The target is a stress-response A/B barrel domain-containing protein from the Dikarya group of fungi. The site of interest spans helical stretches and a short loop, where nonpolar side chains sit among charged ones. The binder is a helical miniprotein of 78 residues.

Target sequence: MAPVTRFAAFKYKPGTTNEQKRASLDGLIKLYEDNAHMVDVGPRGGANNSTEGFDKGFDVVFTVVFKSKAHRDEFVPDPAHLAYKESIMSIVEDVIVYDYEEGVFGY

Starting binder: ESKAQRILRKIKTGVEEFPKMKSIDDKRKLLEIIKQLLKKGRKENKAEGGSEEVAKLLEEYQKIYERYVKELAELEAQ

Structure prediction before any mutation:
């Protein structure tokens, strides 16, 4: 089974407090802890410290390696995942999500 | 944890989150997910030997799901 890597980035709304950011982080960690059977690696992430002007205003990134495409497909509609996504709507302005298989470019 | 028990945990989470959701669209999506998890839970329980305890919990969640379907229909009629 080929692993699937998820890259996600959040852009916080103006005025989002550090307490809100911490709660969002803790919720994400718990979400993946409760779904550890699907995951090989992560969540791993951190606050953006890029200096080249290409971050598009995004504040934090997270990566997760799912054990397989089937596990990623099980995670996507997971009720805890849906609940988490709703819980951050008040503090997140924008989200980027890419899912990919390592080394698979199509060219 | 068996596959059926893992599915029960997912159903439990869904049932607990449904009343907290603000969007009718999100509530609708969650109910469809709970519906499919109930079907899968019954199938996996049978495949794993048919635990009576699991079957009883699935039936209890089925009743909660059916109540939530009625609640959503009332919200959609507003």
């Amino acid at each position: 089974m080929a692993p699937v890597t998820r890259f996600a980035a959040f852009k916080y709304k103006p005025g989002t407090t550090n307490e809100q950011k911490r709660a969002s982080l803790d919720g994400l960690i718990k979400l993946y802890e409760d779904n550890a059977h699907m995951v090989d690696v992560g969540p791993r992430g951190g606050a953006n410290n890029s200096t080249e002007g290409f971050d598009k205003g995004f504040d934090v990134v997270f990566t997760v390696v799912f054990k397989s495409k089937a596990h990623r497909d099980e995670f996507v509609p997971d009720p805890a995942h849906l609940a988490y996504k709703e819980s951050i709507m008040s503090i997140v302005e924008d989200v980027i999500v890419y899912d990919y298989e390592e080394g698979v470019f199509g060219y | 944890e068996s596959k059926a028990q893992r599915i029960l945990r997912k159903i439990k989470t869904g049932v607990e989150e449904f009343p907290k959701m603000k969007s009718i669209d999100d509530k609708r999506k969650l109910l469809e997910i709970i519906k499919q998890l109930l079907k899968k839970g019954r199938k996996e329980n049978k495949a794993e030997g048919g635990s009576e305890e699991v079957a009883k919990l699935l039936e209890e969640y089925q009743k909660i799901y059916e109540r939530y379907v009625k609640e959503l229909a009332e919200l959609e009629a507003q």

The target's loop holds Pro77 and Asp78 and leads into a helix bearing Pro79, Ala80, Leu82, Ala83, Lys85, Glu86 and Met89. Asp34, Asn35, His37, Met38 and Glu74 complete the site. All structures and binding outcomes here are computational estimates, and none has been measured. Each variant is compared with its parent, the best design up to that point.

The first variant changes leucine 30 to methionine in the binder's second helix. Predicted binding is stronger, and this becomes the parent. The starting design has no reliably modelled position on the target, whereas Met30 now rests against the target's Pro79 and Leu82. Its flexible, unbranched side chain may fit this nonpolar patch more easily than leucine does.

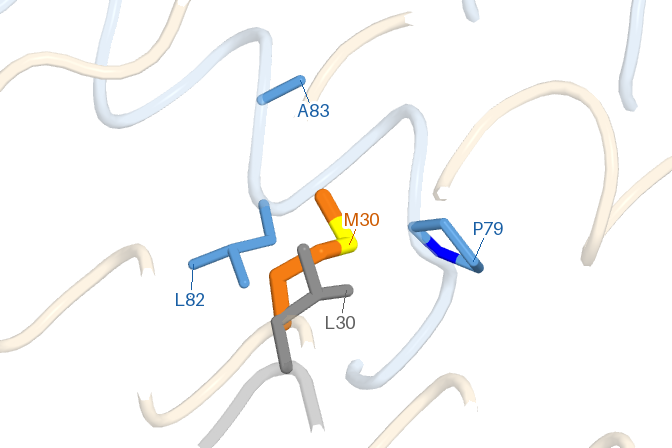
Leucine 30 (gray, the old side chain) to methionine (orange, the new one), with target residues Pro79, Leu82 and Ala83 in blue. Here and below, any dashes link polar atoms that lie close in one sampled model; only those that persist from model to model count as bonds in the text.

Changing methionine 30 to arginine is strongly disfavored by the calculation. No dependable bound arrangement remains, probably because a charged group is poorly suited to the greasy surface of the target's Pro79 and Leu82. Methionine stays.

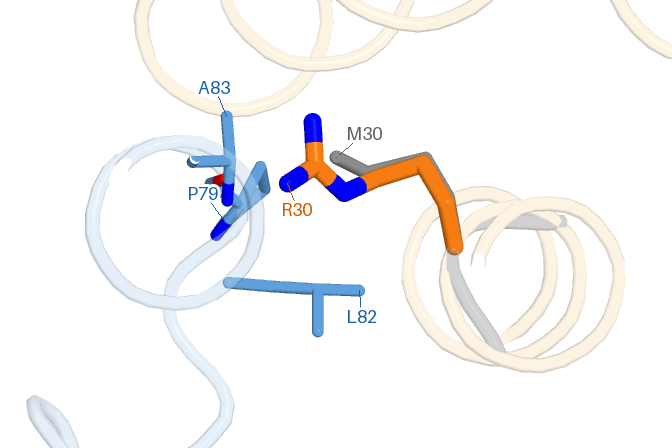
Methionine 30 to arginine, overlaid on the parent's pose beside target Pro79, Leu82 and Ala83.

Farther along the second helix, leucine 37 to alanine is predicted to bind far worse. The parent's Leu37 leans on the target's Pro79, and with alanine the binder cannot be placed with confidence. A lone methyl group is presumably too short to cover the proline ring.

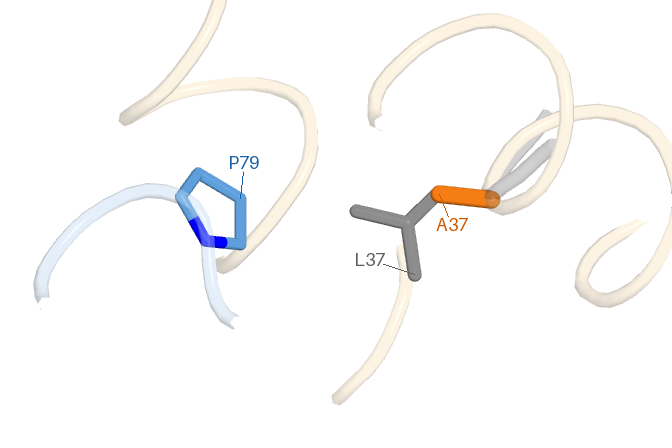
Leucine 37 to alanine, next to target Pro79.

In the first helix, threonine 13 to tyrosine is paired with glutamate 17 to leucine. Predicted binding is much weaker. Thr13 had lain against the target's Pro79 and Ala80, and Glu17 against Ala83, but the variant finds no convincing placement. A tyrosine ring may be too large for so close an approach, although either mutation could be responsible.

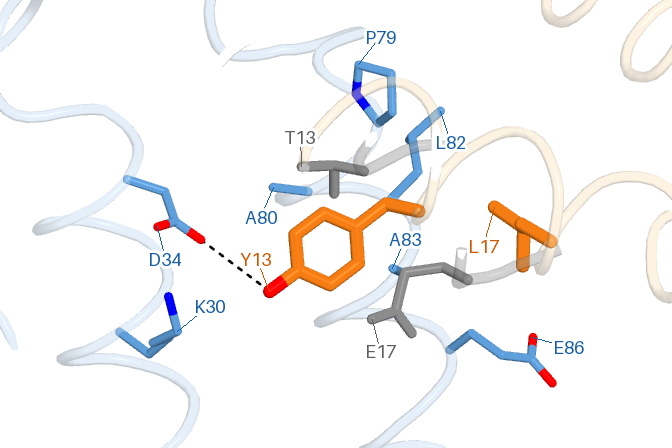
Threonine 13 to tyrosine and glutamate 17 to leucine, with target residues including Pro79, Ala80 and Ala83.

Aspartate 26 to leucine and lysine 29 to glutamate come together in the second helix. The pair is expected to enhance affinity, and both are carried forward. Asp26 had held a negative charge close to the target's Glu86, while Leu26 contacts that residue without repulsion and also reaches Met89. Glu29 settles against the target's Leu82, which Lys29 only grazed.

Elsewhere, the binder's Ser23 gains contact with Met89, though its Arg6 leaves His37 and its Arg9 and Lys10 lose hydrogen bonds to the Asp34 backbone and Asn35. Relief of charge repulsion is a plausible reason for the net gain, but the two mutations are not separated.

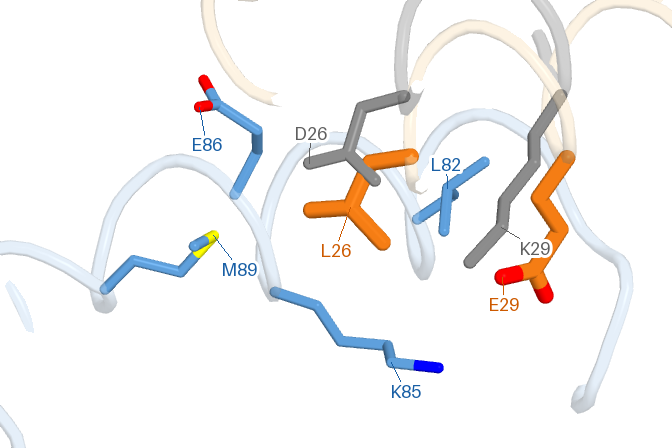
Aspartate 26 to leucine and lysine 29 to glutamate, facing target Leu82, Lys85, Glu86 and Met89.

Back in the first helix, glycine 14 to leucine is predicted to destabilize the complex severely. Gly14 only brushes the target's Pro79, yet leucine leaves the binding mode unresolved. The light contact may simply reflect glycine's lack of a side chain, with little room available for one.

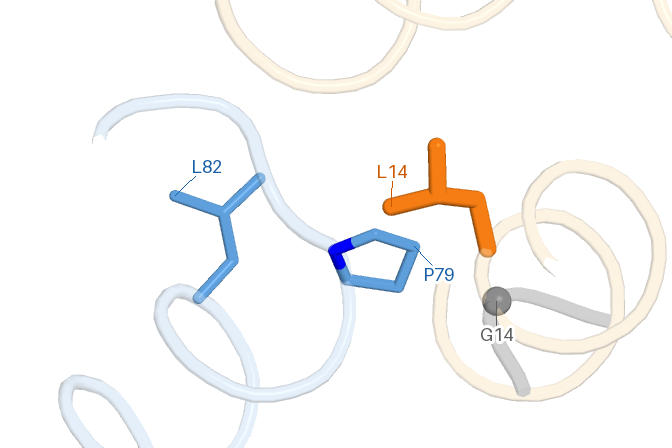
Glycine 14 to leucine, near target Pro79 and Leu82.

With leucine 26 to isoleucine, predicted binding is essentially unchanged, so leucine stays. Ile26 keeps the contacts with the target's Glu86 and Met89 and adds Leu82, while the binder's Met21 picks up Ala83. Either branched hydrocarbon seems to serve, and the extra contacts bring no clear benefit.

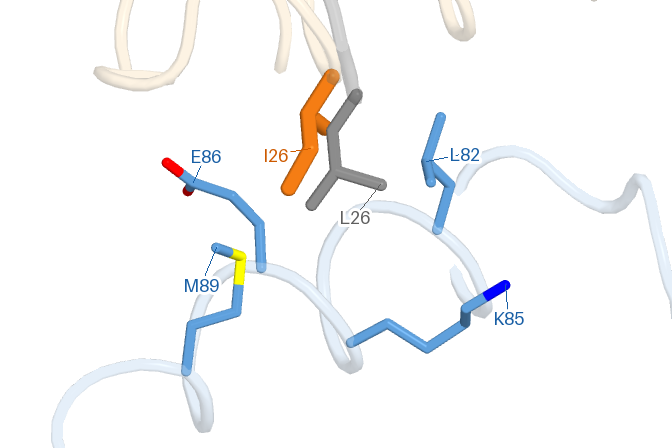
Leucine 26 to isoleucine, with target Leu82, Lys85, Glu86 and Met89.

The next variant combines lysine 22 to leucine, in the loop between the binder's first two helices, with leucine 26 to alanine. It is predicted to bind worse. Residue 22 loses its backbone hydrogen bond to the target's Glu86, and Ala26 only skims Leu82 and Glu86. The binder's Ser23 parts from Met89, although Arg6 regains His37. Thinner packing, a shifted loop or both could explain the decline.

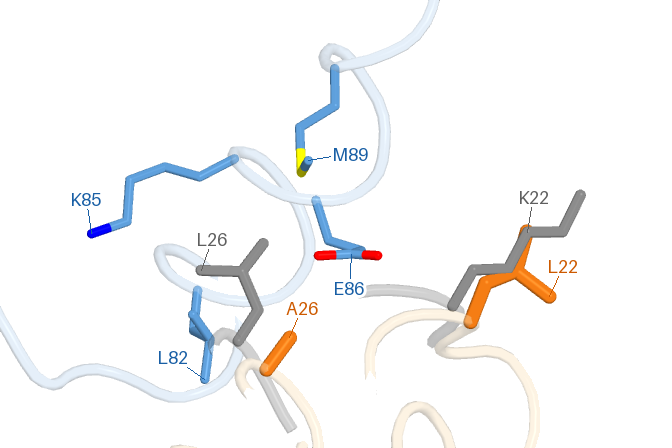
Lysine 22 to leucine and leucine 26 to alanine, beside target Leu82, Lys85, Glu86 and Met89.

On its own, leucine 26 to proline is expected to reduce affinity. Pro26 still meets the target's Glu86, and the binder's Arg6 returns to His37, but neither residue 26 nor Ser23 reaches Met89. Proline's shorter reach and constrained backbone may both matter here.

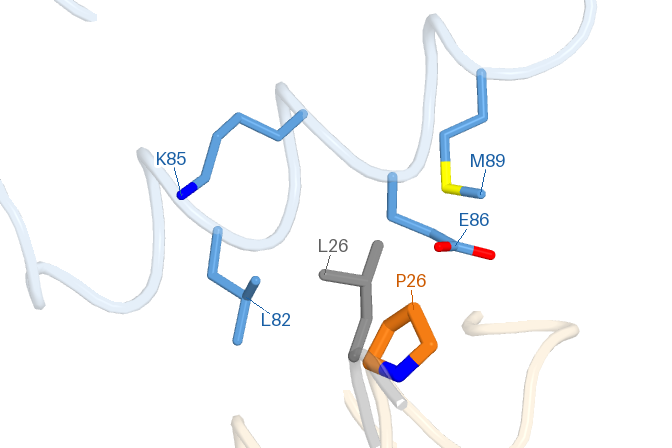
Leucine 26 to proline, opposite target Leu82, Lys85, Glu86 and Met89.

Threonine 13 to valine, in the first helix, makes little difference to the calculation and is not kept. The two side chains are similar in shape, and both sit against the target's Pro79 and Ala80, suggesting that threonine's hydroxyl is dispensable.

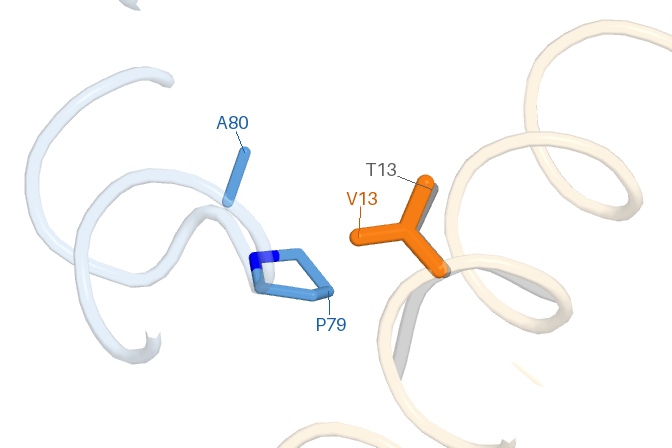
Threonine 13 to valine, against target Pro79 and Ala80.

In the binder's loop, methionine 21 to leucine leaves predicted affinity about level, and the parent is retained. Leu21 holds on to the target's Glu86 but gives up Leu82. The binder's Arg6 gains His37, while Ser23 and Leu26 both lose Met89, so contact with Met89 alone is unlikely to account for the earlier results at position 26.

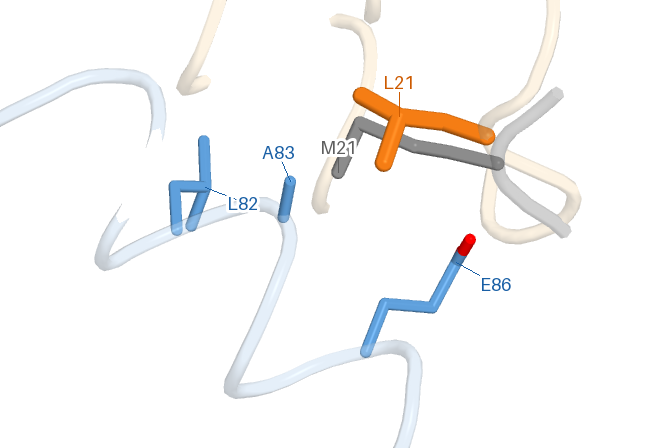
Methionine 21 to leucine, with target Leu82, Ala83 and Glu86.

Mutating glutamate 29 to tryptophan in the second helix weakens predicted binding. Both residues lie against the target's Leu82, so the contacts do not explain the difference. The ring may be awkwardly large, or the negative charge may be useful near the target's Lys85.

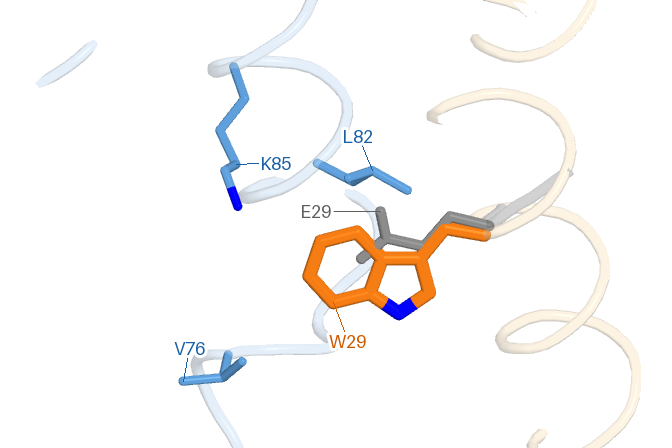
Glutamate 29 to tryptophan, near target Val76, Leu82 and Lys85.

Methionine 21 to lysine, together with glutamate 29 to phenylalanine, is heavily disfavored by the calculation. In the parent, both positions touch the target's Leu82, and Met21 also meets Glu86, but the variant yields no trustworthy model of the complex. A new charge beside Leu82 or another aromatic ring at position 29 could be at fault.

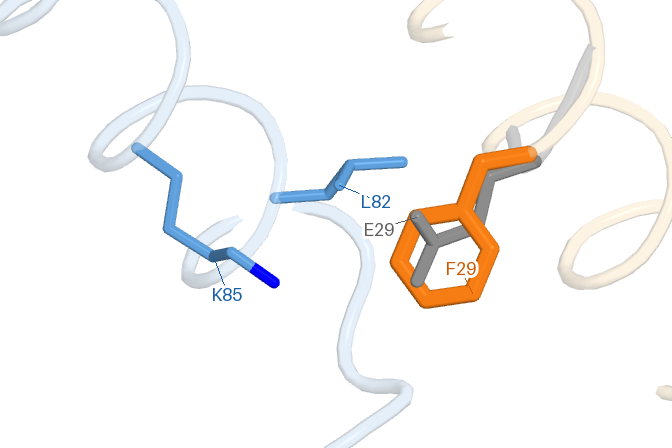
Glutamate 29 to phenylalanine, overlaid on the parent's pose beside target Leu82 and Lys85.

Midway along the second helix, isoleucine 33 to serine is predicted to bind far better, and the variant becomes the parent. Ile33 had pressed against the target's Pro77, Pro79 and Leu82. Ser33 touches only Pro77 and forms a hydrogen bond to its backbone. A small polar side chain may let the helix sit more comfortably against the target's loop.

Other binder residues adjust as well. Arg6 meets His37, Lys10 trades a salt bridge with Glu74 for a hydrogen bond to Asn35, Leu26 exchanges Met89 for Lys85, and Met21 lets go of Leu82.

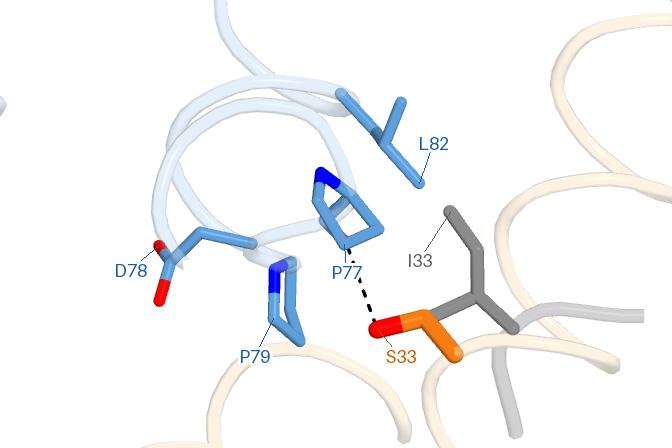
Isoleucine 33 to serine, with target Pro77, Asp78, Pro79 and Leu82.

At the same position, serine 33 to tryptophan is expected to reduce affinity sharply. Trp33 also hydrogen bonds to the target's Pro77 backbone, and it adds contact with Asp78 and Pro79. However, the binder's Arg6 loses His37, and Lys10 swings from Asn35 back to Glu74, as with isoleucine. The hydrogen bond alone is apparently not enough, and serine's small size probably matters.

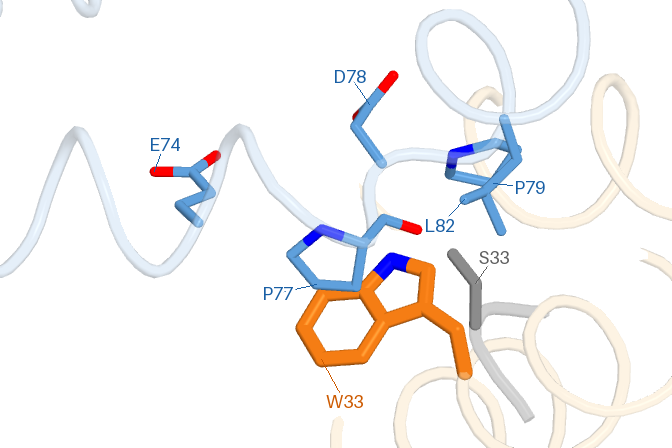
Serine 33 to tryptophan, among target Glu74, Pro77, Asp78, Pro79 and Leu82.

Another variant joins methionine 21 to arginine with leucine 26 to asparagine, and is predicted to destabilize the complex. Both old side chains lay against the target's Glu86. Arg21 now forms a salt bridge with it and touches Ala83, while Asn26 hydrogen bonds to it but loses Lys85. The binder's Lys40 gains a salt bridge with Glu74, whereas Ser23 and Ser33 lose packing against Met89 and Pro77, respectively. The new polar pairings must compete with water and may not repay the lost packing.

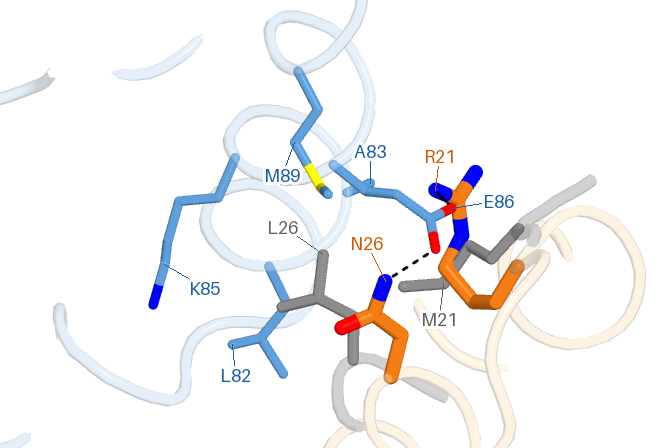
Methionine 21 to arginine and leucine 26 to asparagine, with target Leu82, Ala83, Lys85, Glu86 and Met89.

Lysine 22 to glutamate, in the binder's loop, is roughly neutral for predicted binding, and lysine is kept. The hydrogen bond to the target's Glu86 persists. It comes from the binder's backbone, which likely explains why reversing the side chain's charge matters so little.

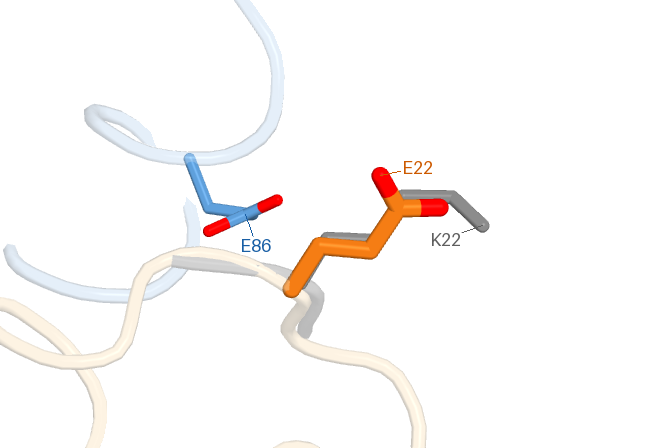
Lysine 22 to glutamate, beside target Glu86.

The best design of the series carries aspartate 26 to leucine, lysine 29 to glutamate, leucine 30 to methionine and isoleucine 33 to serine. Its interface is modelled with confidence, and it is predicted to bind far better than the start.

Its sequence: ESKAQRILRKIKTGVEEFPKMKSIDLKREMLESIKQLLKKGRKENKAEGGSEEVAKLLEEYQKIYERYVKELAELEAQ

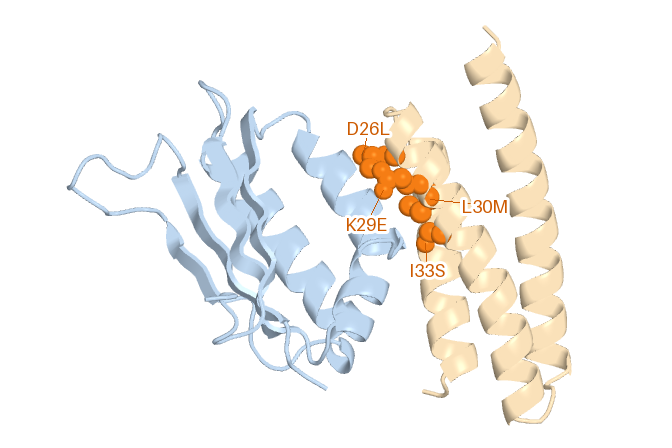
The whole final complex, with the target in pale blue, the binder in pale orange and the side chains that differ from the start as orange spheres.

For this target, the predictions favor nonpolar cover over Pro79 and Leu82, supplied by methionine at binder position 30 and leucine at 37. Around that core they favor compact residues: threonine or valine at 13, glycine at 14, and serine at 33, where it reaches the target's Pro77 backbone. Leucine or isoleucine suits position 26, alongside glutamate at 29.

At one edge, the binder's loop holds the target's Glu86 through the backbone of residues 22 and 23, and tolerates leucine at 21 or glutamate at 22. At the other, the binder's Arg6 meets His37, Arg9 bonds to the Asp34 backbone, and Lys10 pairs with Asn35 and Asp78, though no mutation tests these positions directly.

The calculations argue against arginine at 30, alanine at 37, proline at 26 and bulky side chains at 14, 29 or 33. Less certainly, since the evidence comes from paired mutations, they also discourage an acidic residue at 26 and the exchange of nonpolar packing at 21 and 26 for polar bonds.